The target is an RTX toxin-activating lysine-acyltransferase from Azospirillaceae.

Target sequence: MPGRPQLTLAGALGEVVWLMMQSPGHRHLFLADLEWLVMPAMMLGQFRTFRSGDQIAGLALWAIVSEEVEKRLTAGVIRLAPAEWKSGDRLWLVELVAPFGGVDAMIEDLKTTVFHDKTFKIRLTGADGRSVVTDVAGAGTGD

Starting binder sequence: SGYSLFFDGKTVDQNNLKEIQKFTEKILKNLDKYDIDDVEQVFLAIELYLLMMSKDKKLSEKERKEYKKYLEKHEKIMEEYNKKVQ

Here is the predicted structure of the unmutated complex.
């Protein structure tokens, strides 16, 4: 198939960095911040990229945490230590990088794919600028 | 379900390098059974894991060399994958 790029780690990391540069909430991070925000999730396979054609358009990063870590996430602590990304059985969508929109479609995709039979938590920011922790059920949990 | 941290419905210990290698070889032989994006994501996760462990200063030199050995094997798997999807 012409046009499918070779799979390389350098290429994948380059796409993630480029995507985050397009995001106002992420573009001012230091490179060292990737060690706690991106790399732990990617090493664990707890990520999903979204594409518009051949171009990366979104990135989801999730954690599966202990009750103690969940209490901190619920209280609004936004940083996880690398070991905390897989520390228990509580599923949290920690980051959804979507600089070009499409958040609802990305969440719907996650509900039908990787989180099909799971319930996960996400912090959503409303129009008033306030955030709320919400439970989201995968598509297969309500059958 | 097919959901797992690294593995499509299967639990594989990341510290068991022989099991990871066998797992990736099985995926490569059965590519038509999987979503190609899921395969690419798990192959990337394994490569990043092996690379980071091969350079982890907290590990002994012997341990880092063992991770580097498996990283080189995994890179050959990724090369073969790239040939198959061309």
């Amino acid at each position: 198939m012409p046009g499918r790029p070779q799979l390389t780690l350098a290429g994948a990391l380059g796409e993630v960095v480029w995507l985050m540069m397009q995001s106002p909430g992420h573009r001012h991070l230091f490179l060292a911040d990737l060690e706690w925000l991106v790399m732990p999730a990617m090493m664990l396979g707890q990520f999903r990229t979204f594409r518009s054609g051949d171009q990366i358009a979104g990135l989801a990063l999730w954690a599966i945490v202990s009750e103690e870590v969940e209490k901190r996430l619920t209280a609004g602590v936004i940083r996880l230590a690398p070991a905390e990304w897989k520390s228990g059985d509580r599923l949290w969508l920690v980051e959804l990088v979507a600089p070009f929109g499409g958040v609802d479609a990305m969440i719907e995709d996650l509900k039908t794919t990787v989180f099909h039979d799971k319930t996960f938590k996400i912090r959503l920011t409303g129009a008033d600028g306030r955030s709320v922790v919400t439970d989201v059920a995968g598509a297969g949990t309500g059958d | 379900s097919g959901y797992s941290l690294f593995f499509d419905g299967k639990t594989v210990d990341q510290n068991n390098l022989k099991e990871i290698q066998k797992f990736t070889e099985k995926i490569l032989k059965n590519l038509d059974k999987y979503d190609i994006d899921d395969v690419e994501q798990v192959f990337l996760a394994i490569e990043l894991y092996l690379l980071m462990m091969s350079k982890d200063k907290k590990l002994s030199e012997k341990e880092r060399k063992e991770y580097k050995k498996y990283l080189e094997k995994h890179e050959k798997i990724m090369e073969e994958y790239n040939k198959k999807v061309q």

All structures and outcomes below are computed with a structural model and, though plausible, have not been verified by measurement.

The first variant introduces E40I and Q41L into helix 2 of the binder and is predicted to be severely damaging. In the starting design, E40 forms a salt bridge with target R4 and rests against target L7, while Q41 lies against target F47 and R48. The variant has no reliable pose, so its contacts cannot be read. Removing the charge that complements target R4 is one possible cause. The starting design remains the current lead.

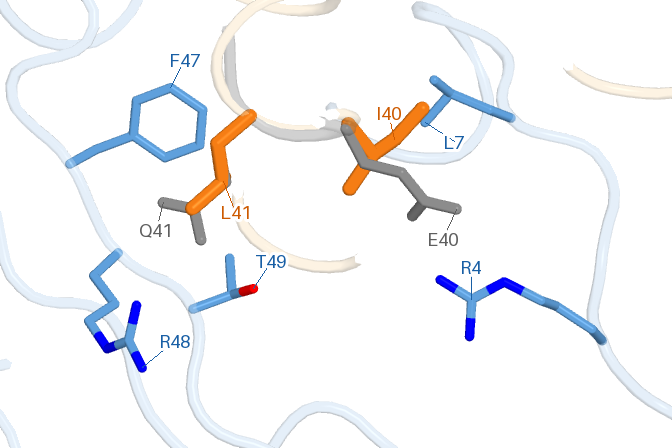
Binder E40I and Q41L, laid onto the earlier pose near target R4, L7, F47 and R48, with old side chains in gray, new ones in orange and target residues in blue. Each close-up shows one of several predicted models, with close polar atoms joined by dashes; only those that persist from model to model count as bonds in the text.

Pairing I36P with E40L, both in helix 2, is expected to hurt. Proline retains the contact of I36 with target R4, and L40 meets target L7 and F47 but cannot form a salt bridge. The pose shifts: binder D37 trades target R4 for R48, and binder L31 and Y34 gain backbone hydrogen bonds to target R4. These additions apparently do not make up for the lost charge pairing with R4.

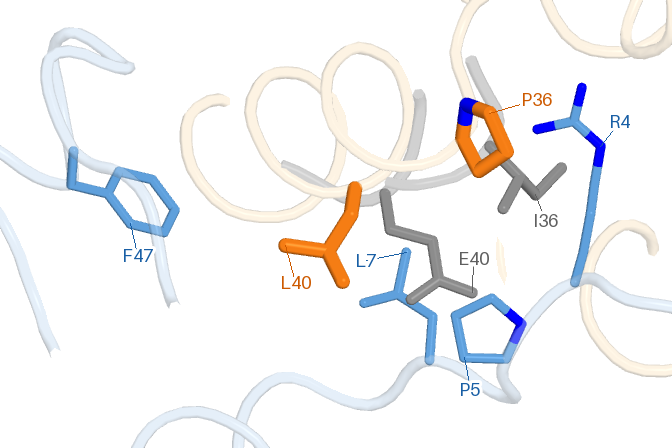
Binder I36P and E40L with target R4, L7 and F47.

E40L together with L48T is predicted to be highly damaging. L40 keeps target L7 but again loses the salt bridge to R4. Further along helix 2, binder L48 spans a hydrophobic patch formed by target L9, M39, M42 and M43, whereas the shorter, more polar threonine reaches only M42 and M43. Both losses may contribute, despite a new contact between binder V85 and target R4.

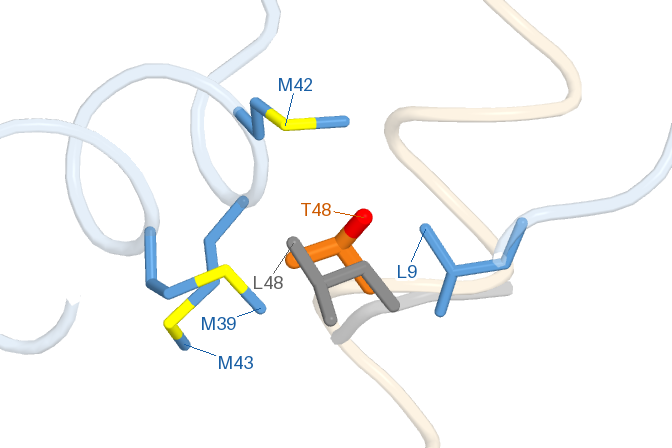
Binder L48T with target L9, M39, M42 and M43.

Y3M, in the binder's N-terminal loop, and L5N, in strand 1, are together predicted to be tolerated. Position 3 has no persistent target contact in either design, and N5 gives up only a marginal approach to target L44 and G45. Little interface is therefore at stake in this background. Neither substitution is carried forward.

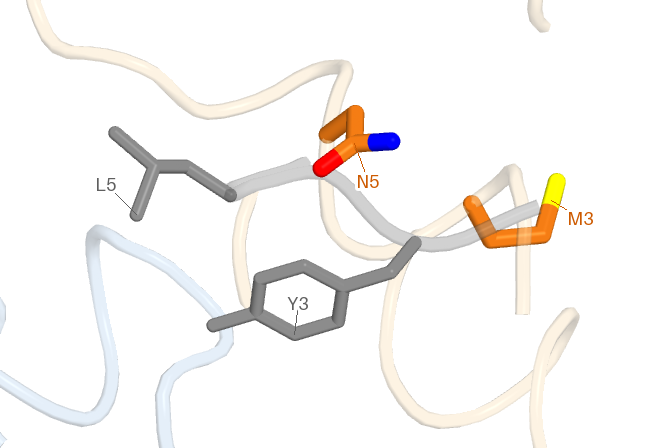
Binder Y3M and L5N, with the old binder laid onto the new pose and no target residue close enough to be drawn.

The combination of G2P and Q41R is predicted to be advantageous. In helix 2, R41 keeps the contact with target F47 and exchanges that with R48 for contact with G45, including a hydrogen bond to its backbone. Arginine suits such a site, since its long stem can lie against an aromatic ring while its tip donates hydrogen bonds. Binder D35 also gains a salt bridge with target R48. P2, in the N-terminal loop, only grazes target L44 and K86, which glycine did not reach. R41 is thus the likelier contributor, although it is not tested alone. This variant becomes the current lead.

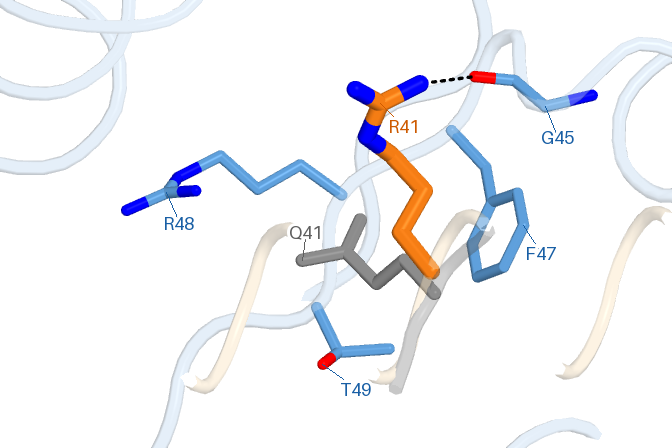
Binder Q41R with target G45, F47 and R48.

L44F in helix 2, with Y81W and N82Q in helix 3, is expected to hurt badly. Binder L44 fits among target L7, L9, A12 and F47; phenylalanine picks up T8 but loses L9 and F47. W81 still meets target L7, while Q82 stays against Q6 and L7 without the hydrogen bond that N82 makes to the L7 backbone. Binder F43 also leaves target L7, and the salt bridge from binder D35 to target R48 disappears. The larger side chains plausibly disturb a close fit.

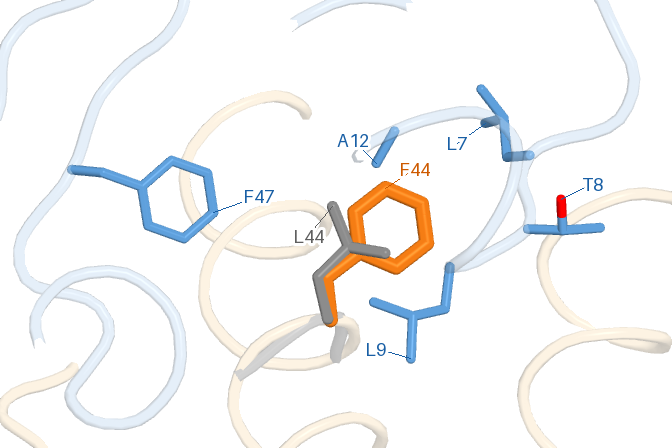
Binder L44F with target L7, T8, L9, A12 and F47.

A variant carrying D38N, L48F and M78L is predicted to be severely damaging. Neutral N38, in helix 2, cannot keep the salt bridge to target R48, and binder D35 loses its own as well. In helix 3, L78 scarcely reaches target L7, against which methionine rested. F48 adds target L13 to its patch, but binder L44 loses target L9, suggesting that the ring gains coverage at its neighbour's expense.

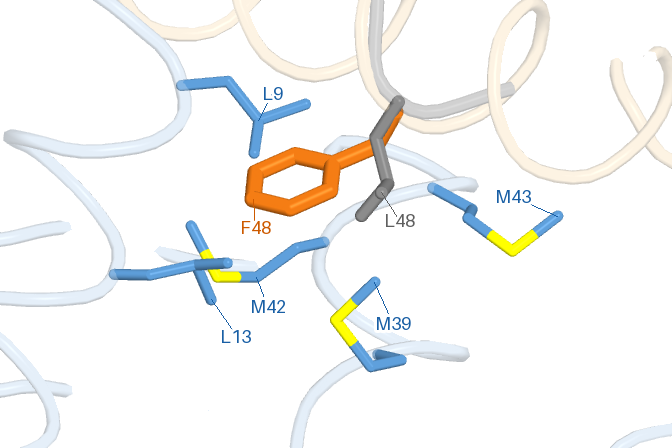
Binder L48F with target L9, L13, M39, M42 and M43.

Introducing E40Y, R41Y and N82R is expected to hurt greatly. The replaced side chains supply a salt bridge to target R4 and hydrogen bonds to the backbones of target G45 and L7, respectively. No dependable pose emerges, so the new residues cannot be assessed individually, but removing these polar anchors together is a plausible explanation.

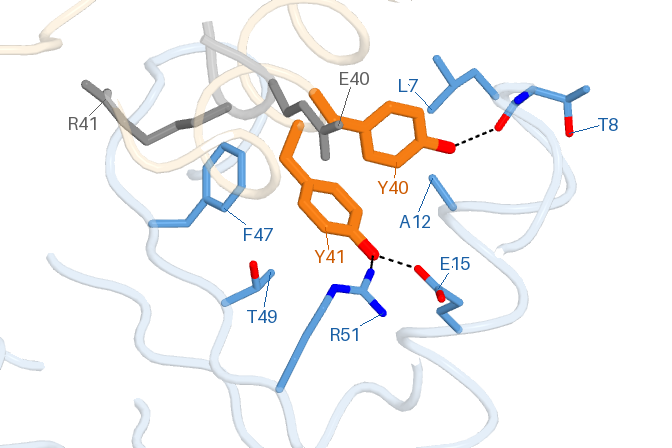
Binder E40Y and R41Y with target L7, A12, F47 and R51.

S1A with R41L is predicted to be strongly damaging. The N-terminal residue merely exchanges a faint contact with target K86 for one with T113. L41 meets target A12, M42 and F47, but cannot hydrogen bond to G45. The pose shifts, and although new contacts form elsewhere, binder Q14 loses its hydrogen bond to the target M43 backbone, binder D35 leaves target R48, and binder L44 leaves target L7. R41 may therefore help to set the binder's orientation.

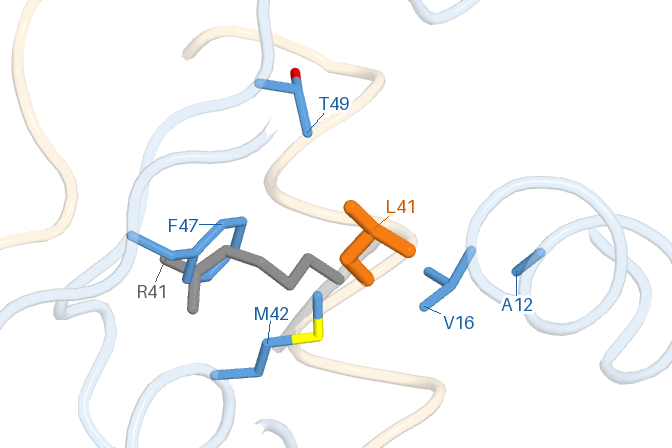
Binder R41L, with the old binder laid onto the new pose, near target A12, M42 and F47.

F6D and Q86N together are expected to help. In strand 1, F6 has no lasting target contact, whereas D6 forms a salt bridge with target K86. Binder S4 gains a hydrogen bond to the same lysine, and binder P2 and A45 now meet target A83 and M43, respectively. At the C terminus, N86 replaces the contact of Q86 with target Q6 by glancing approaches to G3, R4 and Q6. The polar pairing around K86 probably outweighs the losses, which include binder D35 with target R48 and binder F43 with target L7. Both substitutions enter the current lead.

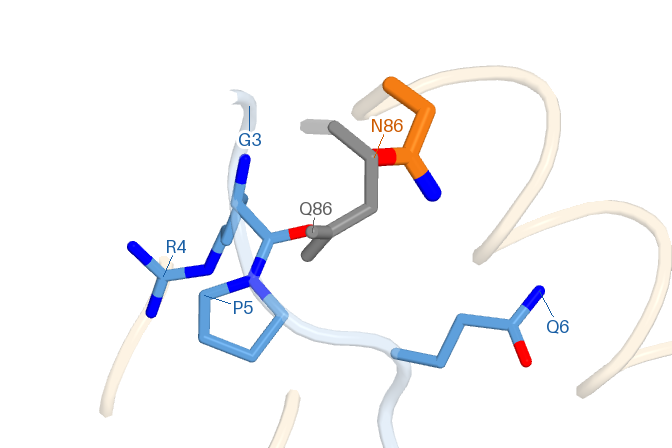
Binder Q86N with target G3, R4 and Q6.

The variant with Y3E, S4V and R41Q is predicted to be damaging. Binder Y3 now lies against target M43 and L44, and glutamate preserves only a trace of the L44 contact. V4 keeps the backbone hydrogen bond to target K86 but lacks the hydroxyl for the side-chain bond. Q41 retains target F47 and loses G45. Each substitution removes an interaction, so none can be singled out.

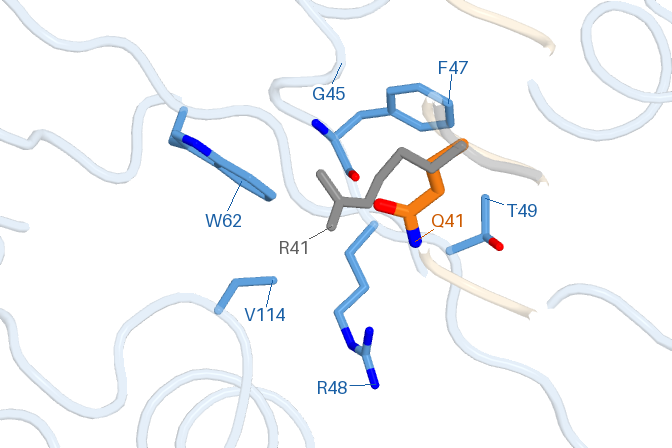
Binder R41Q with target G45, F47 and R48.

Y3L, E40L and N86D are jointly expected to hurt. L3 loses the tyrosine's contacts with target M43 and L44, and D86 only brushes target Q6. L40 stays against target L7 without the salt bridge to R4, and binder D37 again turns from target R4 to R48. This recurrence suggests that E40 helps hold the acidic part of helix 2 against R4.

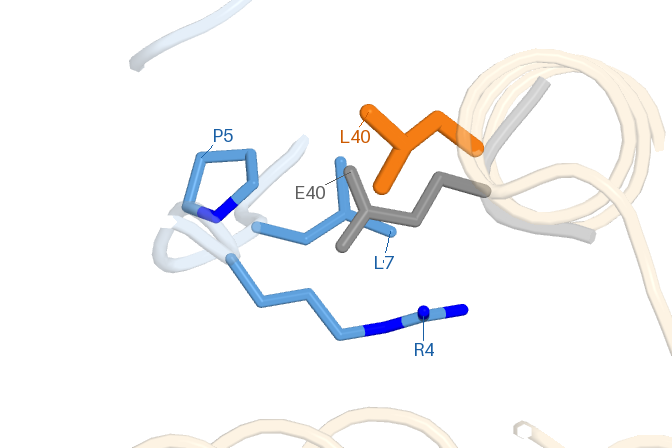
Binder E40L with target R4 and L7.

Combining E47D, L48M and Y81R is predicted to be highly damaging. In helix 2, the shorter D47 largely withdraws from target L9, while M48 covers the leucine's patch and adds target L13. R81 still meets target L7 but places a positive charge near target R4. Repulsion there and poorer coverage of L9 are reasonable causes, despite a new hydrogen bond from binder N86 to the target R4 backbone.

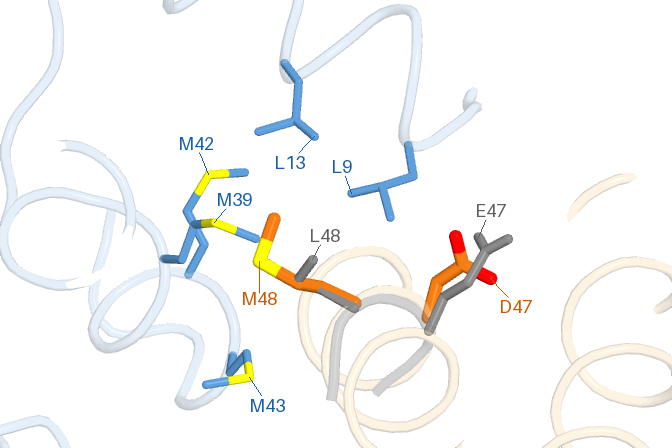
Binder E47D and L48M with target L9, L13, M39, M42 and M43.

D6T, L51Q and Y81T are expected to hurt substantially. T6 cannot form the salt bridge with target K86, and T81 is too short to cover target L7 as tyrosine does. Position 51, in helix 2, lies at the fringe of target L9 with either side chain. Binder Y49 also loses target M43. The losses at K86 and L7 offer the most direct explanation.

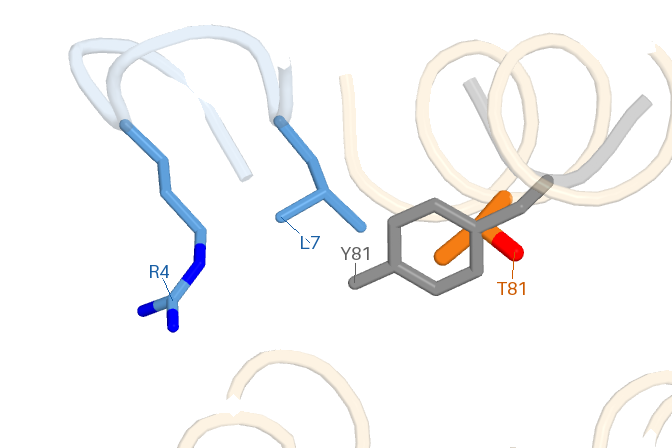
Binder Y81T with target R4 and L7.

A large damaging effect is predicted for S4L, L48W and Y49S. L4 leans against target K86 but loses the serine's hydrogen bonding. In helix 2, S49 nearly abandons target M43, which the tyrosine ring covered. W48 extends to target L13, as phenylalanine and methionine did, and again the wider reach accompanies a poorer design. Binder R41 also loses contact with target G45.

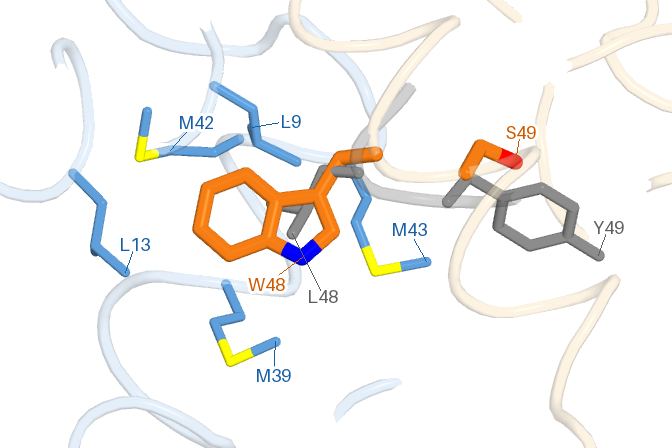
Binder L48W and Y49S with target L9, L13, M39, M42 and M43.

S4Q with A45F is expected to hurt severely. Q4 keeps only the backbone hydrogen bond to target K86, and binder D6 loses its salt bridge to that lysine. In helix 2, A45 sits against target M43; phenylalanine spreads onto target L44 and G45, while binder R41 loses contact with G45. The ring may crowd a site better suited to a small residue.

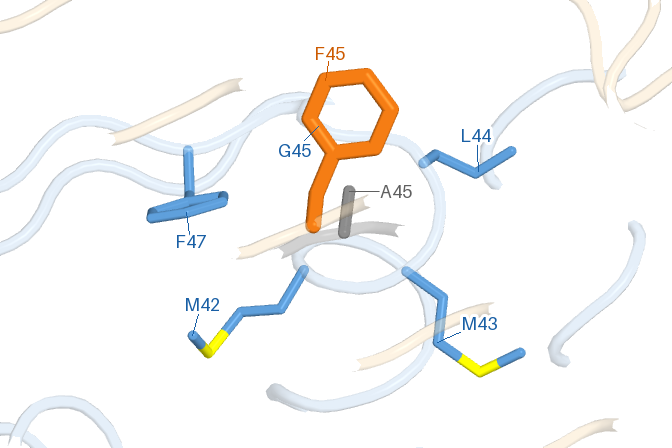
Binder A45F with target M43, L44 and G45.

The variant bearing D6F, E40L and L44F is predicted to be strongly damaging. F6 leaves target K86, and binder S4 loses its side-chain hydrogen bond there. L40 meets target L7 and F47, but neither it nor binder D37 pairs with target R4. F44 gains target T8 and M42 while losing L7. Added hydrophobic contact apparently cannot replace charge pairing at these basic residues.

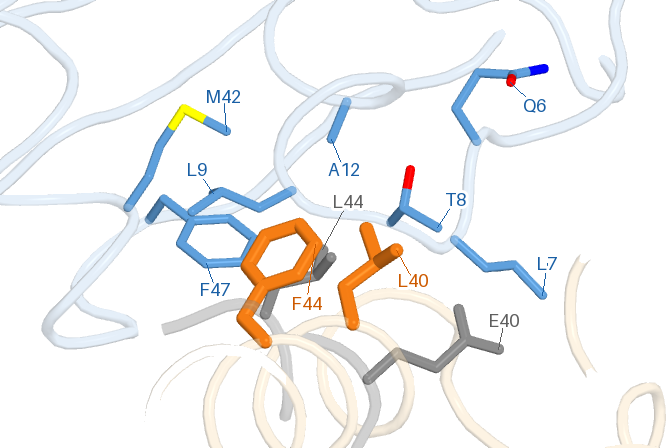
Binder E40L and L44F with target L7, T8, L9, A12, M42 and F47.

P2S, T24S and N86Q are predicted to be tolerated. S2 gives up the contact with target A83, and position 24, in helix 1, has no stable target contact with either residue. Q86 forms hydrogen bonds to the backbones of target M1 and R4. These terminal changes may offset each other or simply matter little, and the current lead is retained.

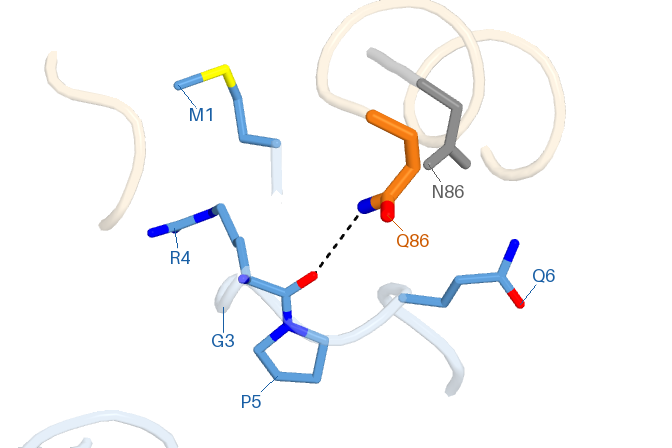
Binder N86Q with target M1, R4 and Q6.

S4T, I36L and H74Q are together predicted to be advantageous. Unlike valine, leucine and glutamine, T4 preserves both the backbone and side-chain hydrogen bonds to target K86. L36 meets target R4 as isoleucine did, and position 74, in helix 3, remains without a steady target contact. Binder L5 comes to rest against target L44, but this also occurs in variants that do not improve, so the contacts do not clearly explain the gain. This variant becomes the current lead.

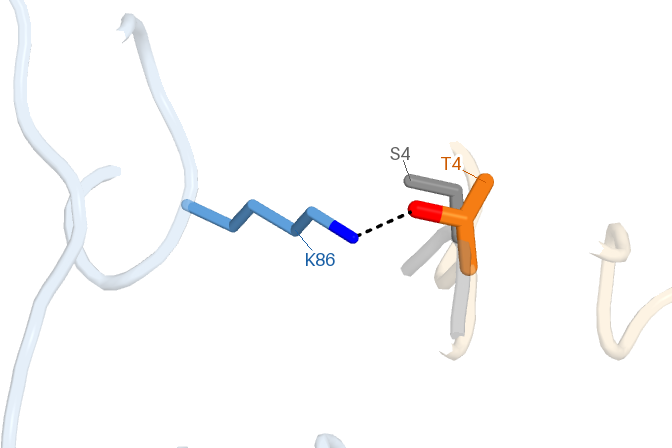
Binder S4T with target K86.

The best design overall carries G2P, S4T, F6D, I36L, Q41R, H74Q and Q86N. It is predicted to be far better than the starting design, with a confidently modelled interface.

Final binder sequence: SPYTLDFDGKTVDQNNLKEIQKFTEKILKNLDKYDLDDVERVFLAIELYLLMMSKDKKLSEKERKEYKKYLEKQEKIMEEYNKKVN

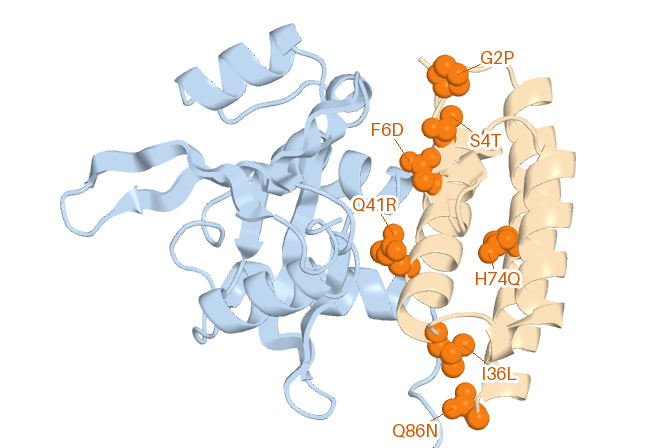
The final complex, with the target in pale blue, the binder in pale orange and side chains that differ from the start as orange spheres.

The predictions favor a binder whose helix 2 covers the target's hydrophobic surface with closely fitting side chains: leucine at 44 against target L7, L9, A12 and F47, and leucine at 48 against target L9, M39, M42 and M43. Binder E47 adds contact with target L9, while a small A45 and the larger Y3, Y49 and M52 surround target M43. From helix 3, M78, Y81 and N82 enclose target L7.

Around this core, the predictions favor specific polar partners: acidic binder residues at 37 and 40 for target R4, and aspartate at 6 with a small hydroxyl side chain at 4 for target K86. Binder Q14, R41 and N82 supply hydrogen bonds to the backbones of target M43, G45 and L7, respectively. Because substitutions are always tested in combination, individual preferences remain inferences. With that limit, the predictions argue against hydrophobic replacements at binder positions 40 and 41, aromatic bulk at 44, 45 and 48, shorter side chains at 47, 48, 49 and 81, and positive charge near target R4.